Target, a MaoC family dehydratase from Pseudomonadota: MMTEVYTYDDFAVGQVLHSPRSLVIDCARIIAFGEEFDPQPAHLSEALAAKSQFGELVASGWHTGCVSMRLATETYRIADGGMGAGIEKMNWLRPVKPGDALRVEVTILAMRPSRSRPDRGLLTIHTRTLNQHDVAVMEMTANVLAPRRAAEVG

Starting antibody Fv, numbered sequentially along each chain: VH: EVQLVESGAEVKKPGSSVKVSCMASGGSISNYVYSWVRQAPGQGLEWMGGILLKLDKTNYAQKFQGRVTITADASTSTVYMELSSLRSEDTAVYYCARLQLLRGFRGDHPGMDVWGQGTTVTVSS VL: QSALTQPASLSGSPGQSITISCSGSSSDPGSLEFVSWYQQHPGKAPKLIIYDVSERASGVSDRLSGSKSGTTASLTISGLQAEDEADYYCSSQLSVLEVVFGGGTKLTVL

A model of the two together, with the target as the first chain:
Amino acid sequence: MMTEVYTYDDFAVGQVLHSPRSLVIDCARIIAFGEEFDPQPAHLSEALAAKSQFGELVASGWHTGCVSMRLATETYRIADGGMGAGIEKMNWLRPVKPGDALRVEVTILAMRPSRSRPDRGLLTIHTRTLNQHDVAVMEMTANVLAPRRAAEVG
Amino acid sequence: EVQLVESGAEVKKPGSSVKVSCMASGGSISNYVYSWVRQAPGQGLEWMGGILLKLDKTNYAQKFQGRVTITADASTSTVYMELSSLRSEDTAVYYCARLQLLRGFRGDHPGMDVWGQGTTVTVSS
Amino acid sequence: QSALTQPASLSGSPGQSITISCSGSSSDPGSLEFVSWYQQHPGKAPKLIIYDVSERASGVSDRLSGSKSGTTASLTISGLQAEDEADYYCSSQLSVLEVVFGGGTKLTVL
């Protein structure tokens, strides 16, 4: 089964894409991520989280961001993975709890050929991360430099 | 079939503000881009700005930045445009127009396929 | 800022073909990335006729066609008829929330 990949030329402004699957965030992974990258009480154990401002175990916002990026990458599938050119905005909208199933909607907000790299084009990509109840838990706007199709070779 | 119905004609004095409404029949406005486009008598079309409610994004043409505000109310399926500090050169017909977001990898950009009937705003002393 | 330049007026006789040009900026390579054309009869709202450079909107005659070459988009109307007498606007879109219109072309059918 071949995996289809896309170039700048395969996208259009205003295009909306949906992740092919959801990812479930489980308790063990929340704790492991918190221990390694964001060791705050709400991410480290149910006992510590019970005393936190959240009152229960929740995923680090950065963990949600990583899951969102994985799903987004699986959604737009840019050839050679694309090259991140920056994040304009990232907002955490709601807590993510053990057992939540996350999916993404990707919107192509803008497109521009690269002046300095004529074999590339810049995509401005909005990723909206939704839980199993279709509630947005995170959003991100990022710029991604994608390859363009080569012109015909004479 | 979706129709865009705009509010009625307005006569305004210089220095005041006007707020035009655009009600979309038959559906949610959240998944569409709504633009405001004006046309002065005998002149061409001029894009003023737009809103995409689902993503909580607005943008305005530089000429109108600071004077125009575009908002939307999902519960009434209505988009609004407010233009402040009115001048006589703001006398024009004001249109709302809709662009549908594309689903999937079709590649085609559909353009502004649904337009309101236009609202005449006259600014006179 | 990109500007789209159209001729102010054109005329043709019934049965002829006419082409309306829409020139973008050579300094902005994305200025004609996504081009649409609108037809406007007097007293009426604009009507989308061509989108994505060359795709006809629903119900639009196959006498109307769009194309692009370099920094110029074109609308061609073949077999001119009286109802083609209208104002025509090109537009370009680089983002979901950024649109530029050309100055418009008044087409007269003589």

All structures and effects on binding here are a model's predictions, not measurements.

## Design 1

VH K54Y with VL V96L was likely a wash for binding. In CDR-H2, tyrosine traded lysine's salt bridge to target E105 for a hydrogen bond and reached target V16. In CDR-L3, leucine kept the backbone bond to target L109 and extended to target V13 and G14. The added contact brought no net benefit, and neither swap was kept.

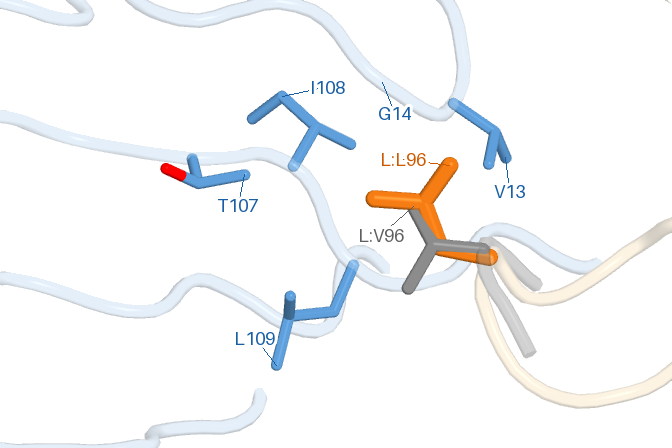
VL V96L near target V13, G14 and L109, with the old side chain gray, the new one orange and target residues blue. These views use one predicted model apiece and draw its polar contacts as dashes; the text counts only contacts that most of the models share.

## Design 2

Evaluated VH G104Y with VL E33T. This binder was predicted to bind more weakly than the running best, still the starting Fv. In CDR-H3, G104 had hydrogen-bonded through its backbone to target Q15 and V16. Tyrosine lost the V16 bond, perhaps because a side chain disturbed the loop's close fit. In CDR-L1, threonine gave up glutamate's faint contact with target Y8 and P113.

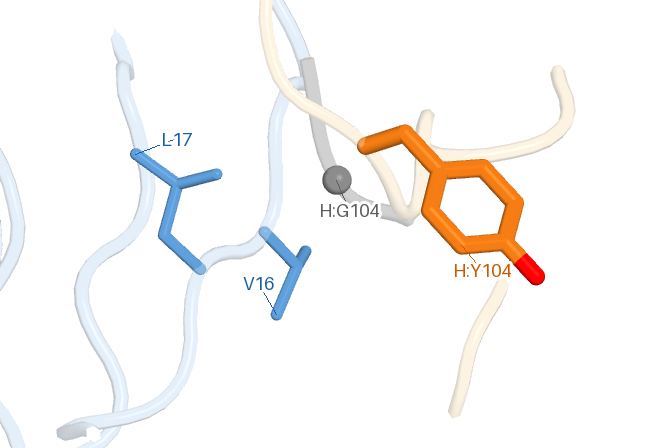
VH G104Y beside target V16 and L17.

## Design 3

Introduced together, VH R103T and F105Y improved the predicted affinity. Like phenylalanine, Y105 lay against target Y6 and L17. It left target F11 but hydrogen-bonded to target R77 and the T75 backbone, suggesting a greasy site with a polar rim suited to a hydroxyl. Position 103 stayed peripheral, while VH H109 gained contacts with target F11 and M111. This became the running best.

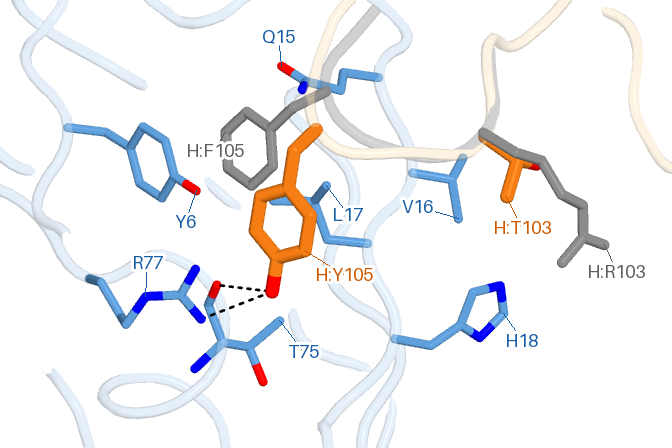
VH F105Y and R103T among target Y6, V16, L17, H18, T75 and R77.

## Design 4

The binder with VH L55F, VH G107E and VL S27D was a much weaker predicted hit than the running best. F55 spread from target T107 and H126 to L109 and R128, while E107, like glycine, only grazed target A12. D27 lost serine's backbone bond to target R115, and VH H109 lost its newly gained contacts. The larger ring may have shifted the fit, but no swap was isolated.

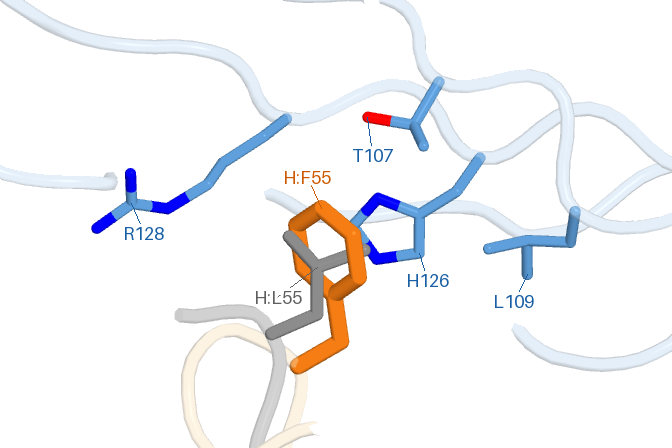
VH L55F against target T107, L109, H126 and R128.

## Design 5

VH G107L with VL S95N was likely an improvement in binding. Asparagine settled against target A110, which serine had only brushed in the running best, and leucine skimmed target D10, A12 and Q15. VL P29 gained contact with target R115, though VH L102 lost its backbone bond to target G14. A snugger CDR-L3 may have helped. Both swaps were carried forward.

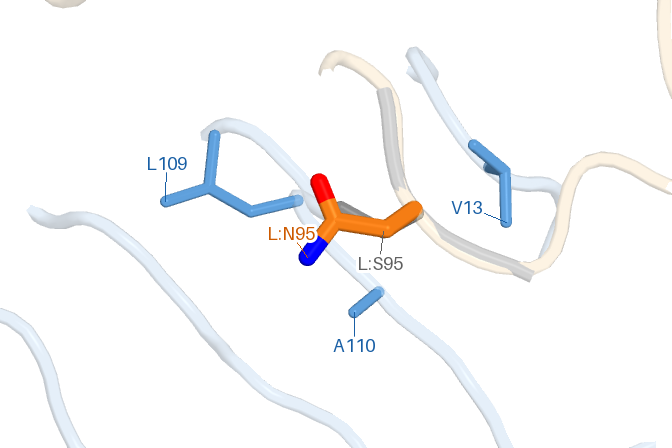
VL S95N beside target V13, L109 and A110.

## Design 6

Evaluated VH L101A, VL E33Q and VL L94Q. This binder was predicted to bind far more weakly than the running best. L101 had covered target G14 and V16, E33 had met target P113 and formed a salt bridge with R148, and L94 had bonded to the target M111 backbone. None of the replacements held a steady contact. Removing hydrophobic surface and a charge together probably loosened both chains' grip.

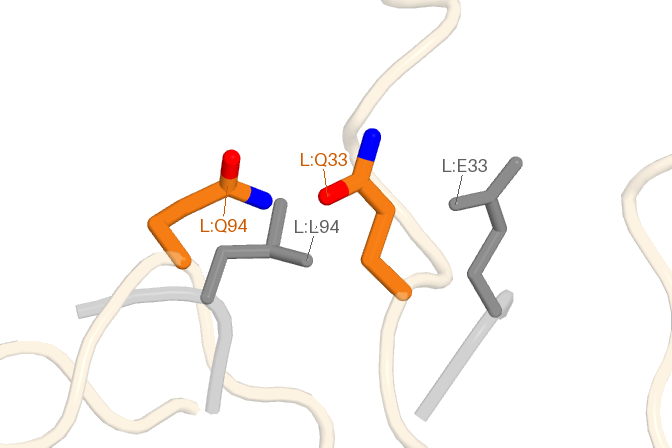
VL E33Q and L94Q, with the old binder laid onto the new pose and no target residue near enough to draw.

## Design 7

Introduced together, VH Y105F, VH H109N and VL S27D severely compromised the predicted affinity. Without the hydroxyl, F105 returned to target F11 and lost the bonds to target T75 and R77. N109 kept histidine's bond to the target V13 backbone but lost its hold on target F11 and M111. D27 again gave up the bond to target R115. These lost polar anchors plausibly outweighed new backbone bonds elsewhere.

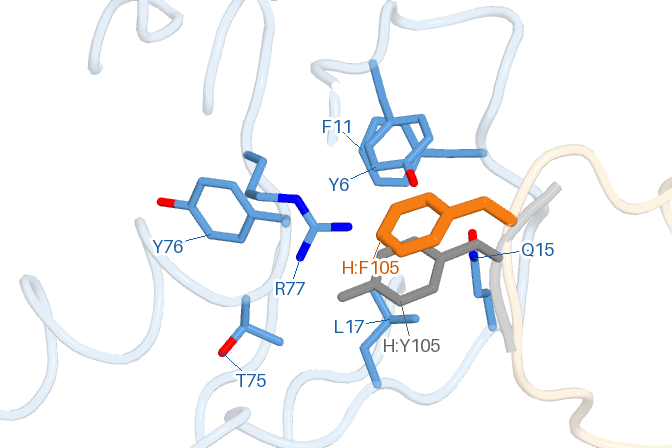
VH Y105F among target Y6, F11, L17, T75 and R77.

## Design 8

The binder with VH Y105F and H109L was a far weaker predicted hit than the running best. F105 again lacked the bonds to target T75 and R77. Leucine's side chain could not replace histidine's hydrogen bonds to the target F11 and V13 backbone, and it merely brushed V13. The drop thus occurred without VL S27D, though the shares of the two VH swaps stayed unresolved.

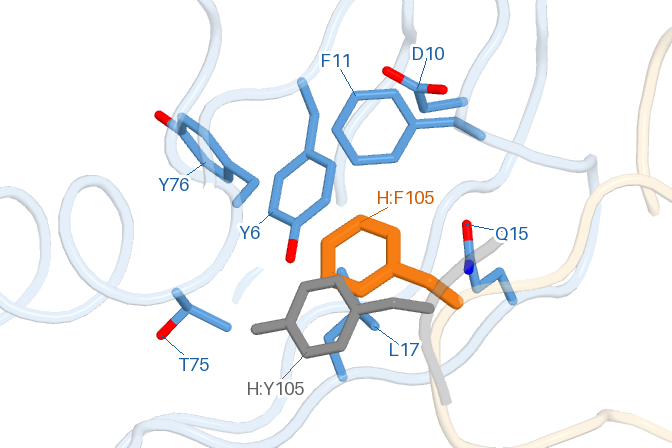
VH Y105F near target Y6, F11, L17 and T75.

## Design 9

VH G104M with VL G30S was likely a major setback for binding. Methionine, like tyrosine earlier, kept the bond to target Q15 but lost the one to V16, again suggesting that this spot needed glycine's small size or flexibility. In CDR-L1, S30 sat more firmly against target P113 than glycine had, but VL E33 lost its salt bridge to target R148.

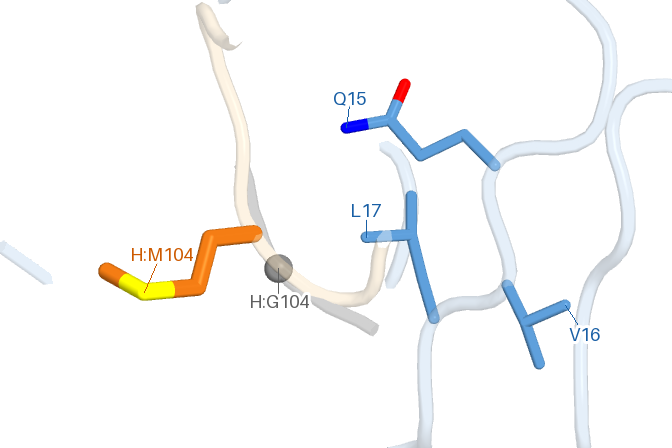
VH G104M beside target Q15, V16 and L17.

## Design 10

Evaluated VH G104W, L107N and H109I. This binder was predicted to bind much more weakly than the running best. The model could not place it reliably, so its contacts could not be read. The swaps put a bulky ring where glycine had approached target Q15 and V16, replaced a peripheral leucine and removed histidine's hydrogen-bonding side chain. Earlier designs made positions 104 and 109 the likelier causes.

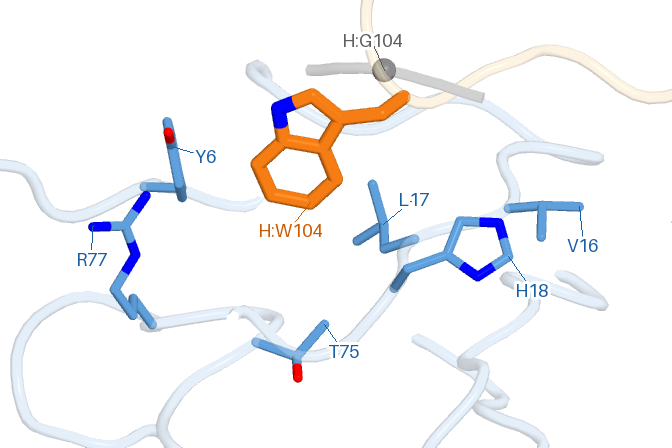
VH G104W with target Y6, V16, L17, H18, T75 and R77.

## Design 11

Introduced together, VH L102R, VH R106K and VL N95D improved the predicted affinity. R102 kept leucine's backbone bond to target V16 and restored the one to G14. K106 retained the salt bridge to target E4 and the contact with Y6, and rested against D10 without arginine's salt bridge there. It also avoided arginine's close approach to target R149, possibly easing repulsion. D95 stayed against target A110. This became the running best.

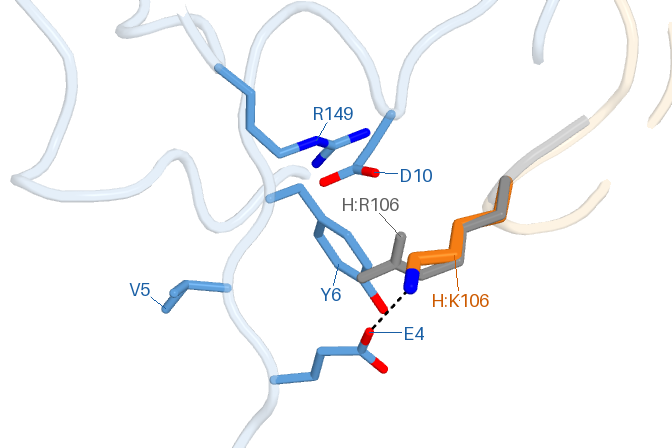
VH R106K among target E4, Y6, D10 and R149.

## Design 12

The binder with VH T103L, VH K106R and VL D95T was a much weaker predicted hit than the running best. L103 made firmer contact with target V16, and T95 stayed against target A110. Arginine, however, lay against target D10 and F11 and lost lysine's salt bridge to E4. VH H109 lost its hold on target F11 and M111, and VL L94 its bond to M111, suggesting a wider shift in the fit.

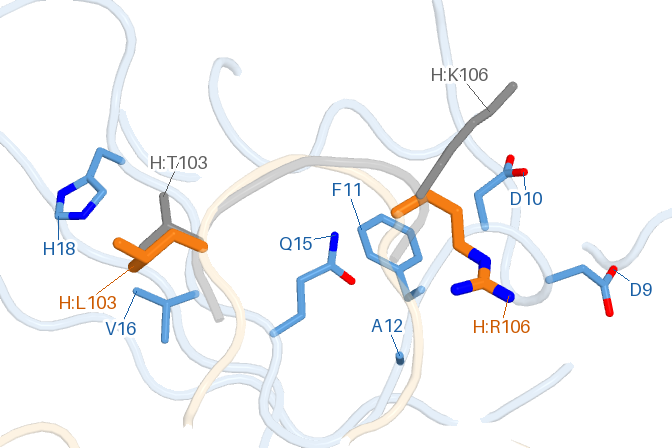
VH K106R and T103L near target D10, F11, Q15, V16 and H18.

## Design 13

VL F34I with D95F was likely a wash for binding. In CDR-L1, isoleucine touched target V13 where phenylalanine had touched M111. F95 kept the contact with target A110 and added L109, while VH H109 lost its bond to target F11. Position 95 apparently did not require a charge. Neither swap was kept.

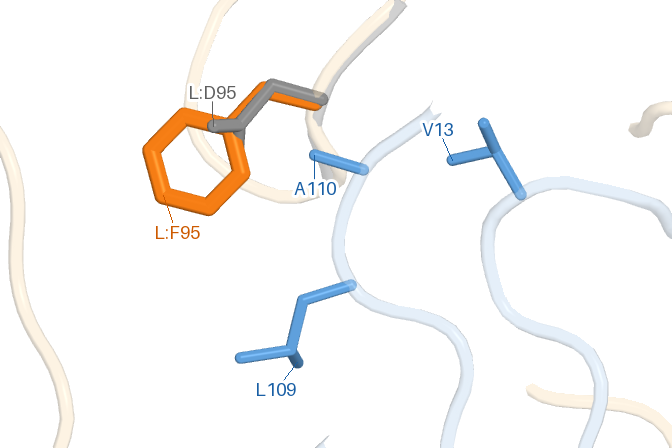
VL D95F beside target V13, L109 and A110.

## Design 14

Evaluated VH D108L with VL E33M. This binder was predicted to bind about as strongly as the running best, which stayed in place. L108 lost aspartate's slight touch on target A12. M33 remained against target P113 but gave up the hydrogen bond to target Y8 and the salt bridge to R148. Those polar links seemed dispensable, perhaps offset by new contacts from VL F34 and V96.

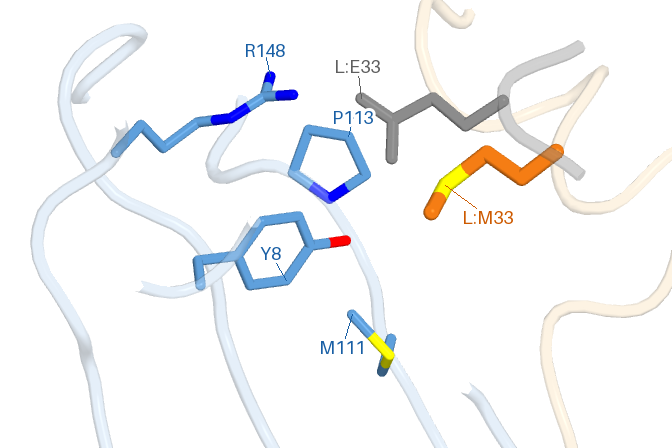
VL E33M among target Y8, M111, P113 and R148.

## Design 15

Introduced together, VL D28E and P29R left the predicted affinity about the same and were not kept. Position 28 moved from grazing target R115 to grazing R112, and R29 lost proline's light contact with target P113 and R115. VL S27 also lost its bond to target R115, so that loss alone probably did not explain the drops in the S27D designs.

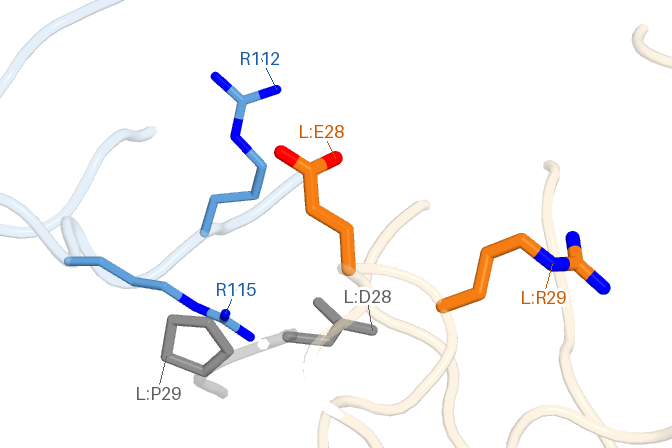
VL D28E and P29R near target R112 and R115.

## Design 16

The binder with VH K54R and VL P29Y was a predicted hit comparable to the running best. Arginine reproduced both lysine's salt bridge to target E105 and its proximity to the like-charged R128. Y29 made no lasting contact, and VH H109 lost its bond to target V13. Either basic residue seemed to serve at position 54, and neither swap was kept.

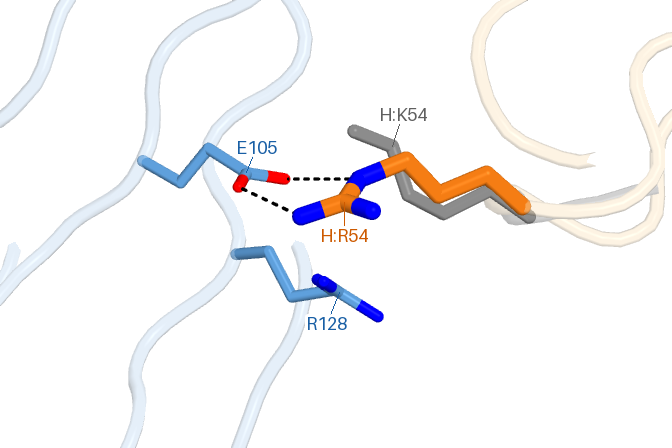
VH K54R with target E105 and R128.

## Design 17

VL L94W with D95L was likely a setback for binding. W94 kept the backbone bond to target M111, but L95 only skimmed target A110, and VH R102 lost its bond to target G14. Since phenylalanine had been tolerated at 95, tryptophan's bulk may have been the problem, though the contacts did not settle this.

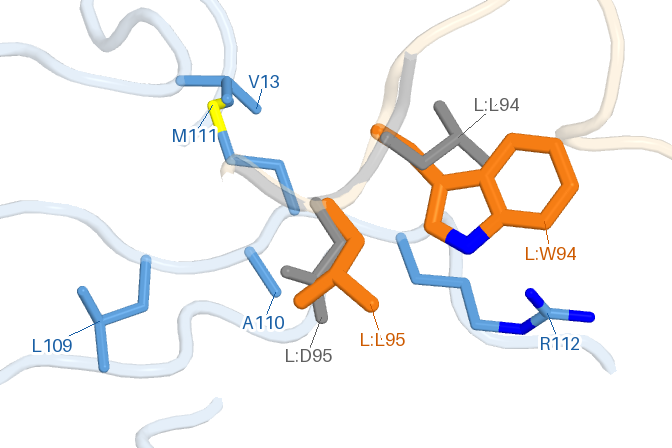
VL L94W and D95L beside target V13, L109, A110, M111 and R112.

## Overall best

Design 11 was the best, with a confidently modelled interface and far better predicted binding than the start. It carried VH L102R, R103T, F105Y, R106K and G107L, plus VL S95D.

Final sequences: VH: EVQLVESGAEVKKPGSSVKVSCMASGGSISNYVYSWVRQAPGQGLEWMGGILLKLDKTNYAQKFQGRVTITADASTSTVYMELSSLRSEDTAVYYCARLQLRTGYKLDHPGMDVWGQGTTVTVSS VL: QSALTQPASLSGSPGQSITISCSGSSSDPGSLEFVSWYQQHPGKAPKLIIYDVSERASGVSDRLSGSKSGTTASLTISGLQAEDEADYYCSSQLDVLEVVFGGGTKLTVL

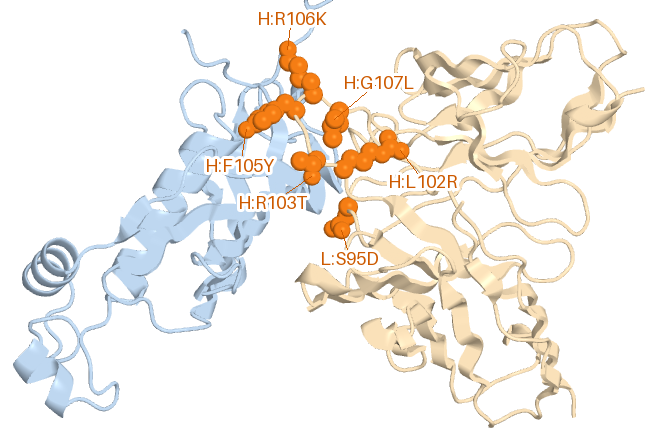
The final complex, with the target pale blue, the binder pale orange and side chains that differ from the start as orange spheres.

## What the target wants

The predictions favored backbone pairing along two target strands: VH 102 and 104 with target G14 to V16, and VL 94 and 96 with target M111 and L109. Around these, they favored glycine at VH 104, tyrosine at VH 105 to reach target T75 and R77, lysine at VH 106 beside target E4, and histidine at VH 109 for the target F11 and V13 backbone. Leucines at VH 55, VH 101 and VL 94 were best left in place. VH 54 and VL 29, 33, 34 and 95 each tolerated some variation.

The predictions disfavored designs that added a side chain at VH 104, removed the hydroxyl at VH 105, replaced VH H109 or put aspartate at VL 27. Extra hydrophobic contact did not reliably help. Because swaps always came in groups, each preference remained an inference.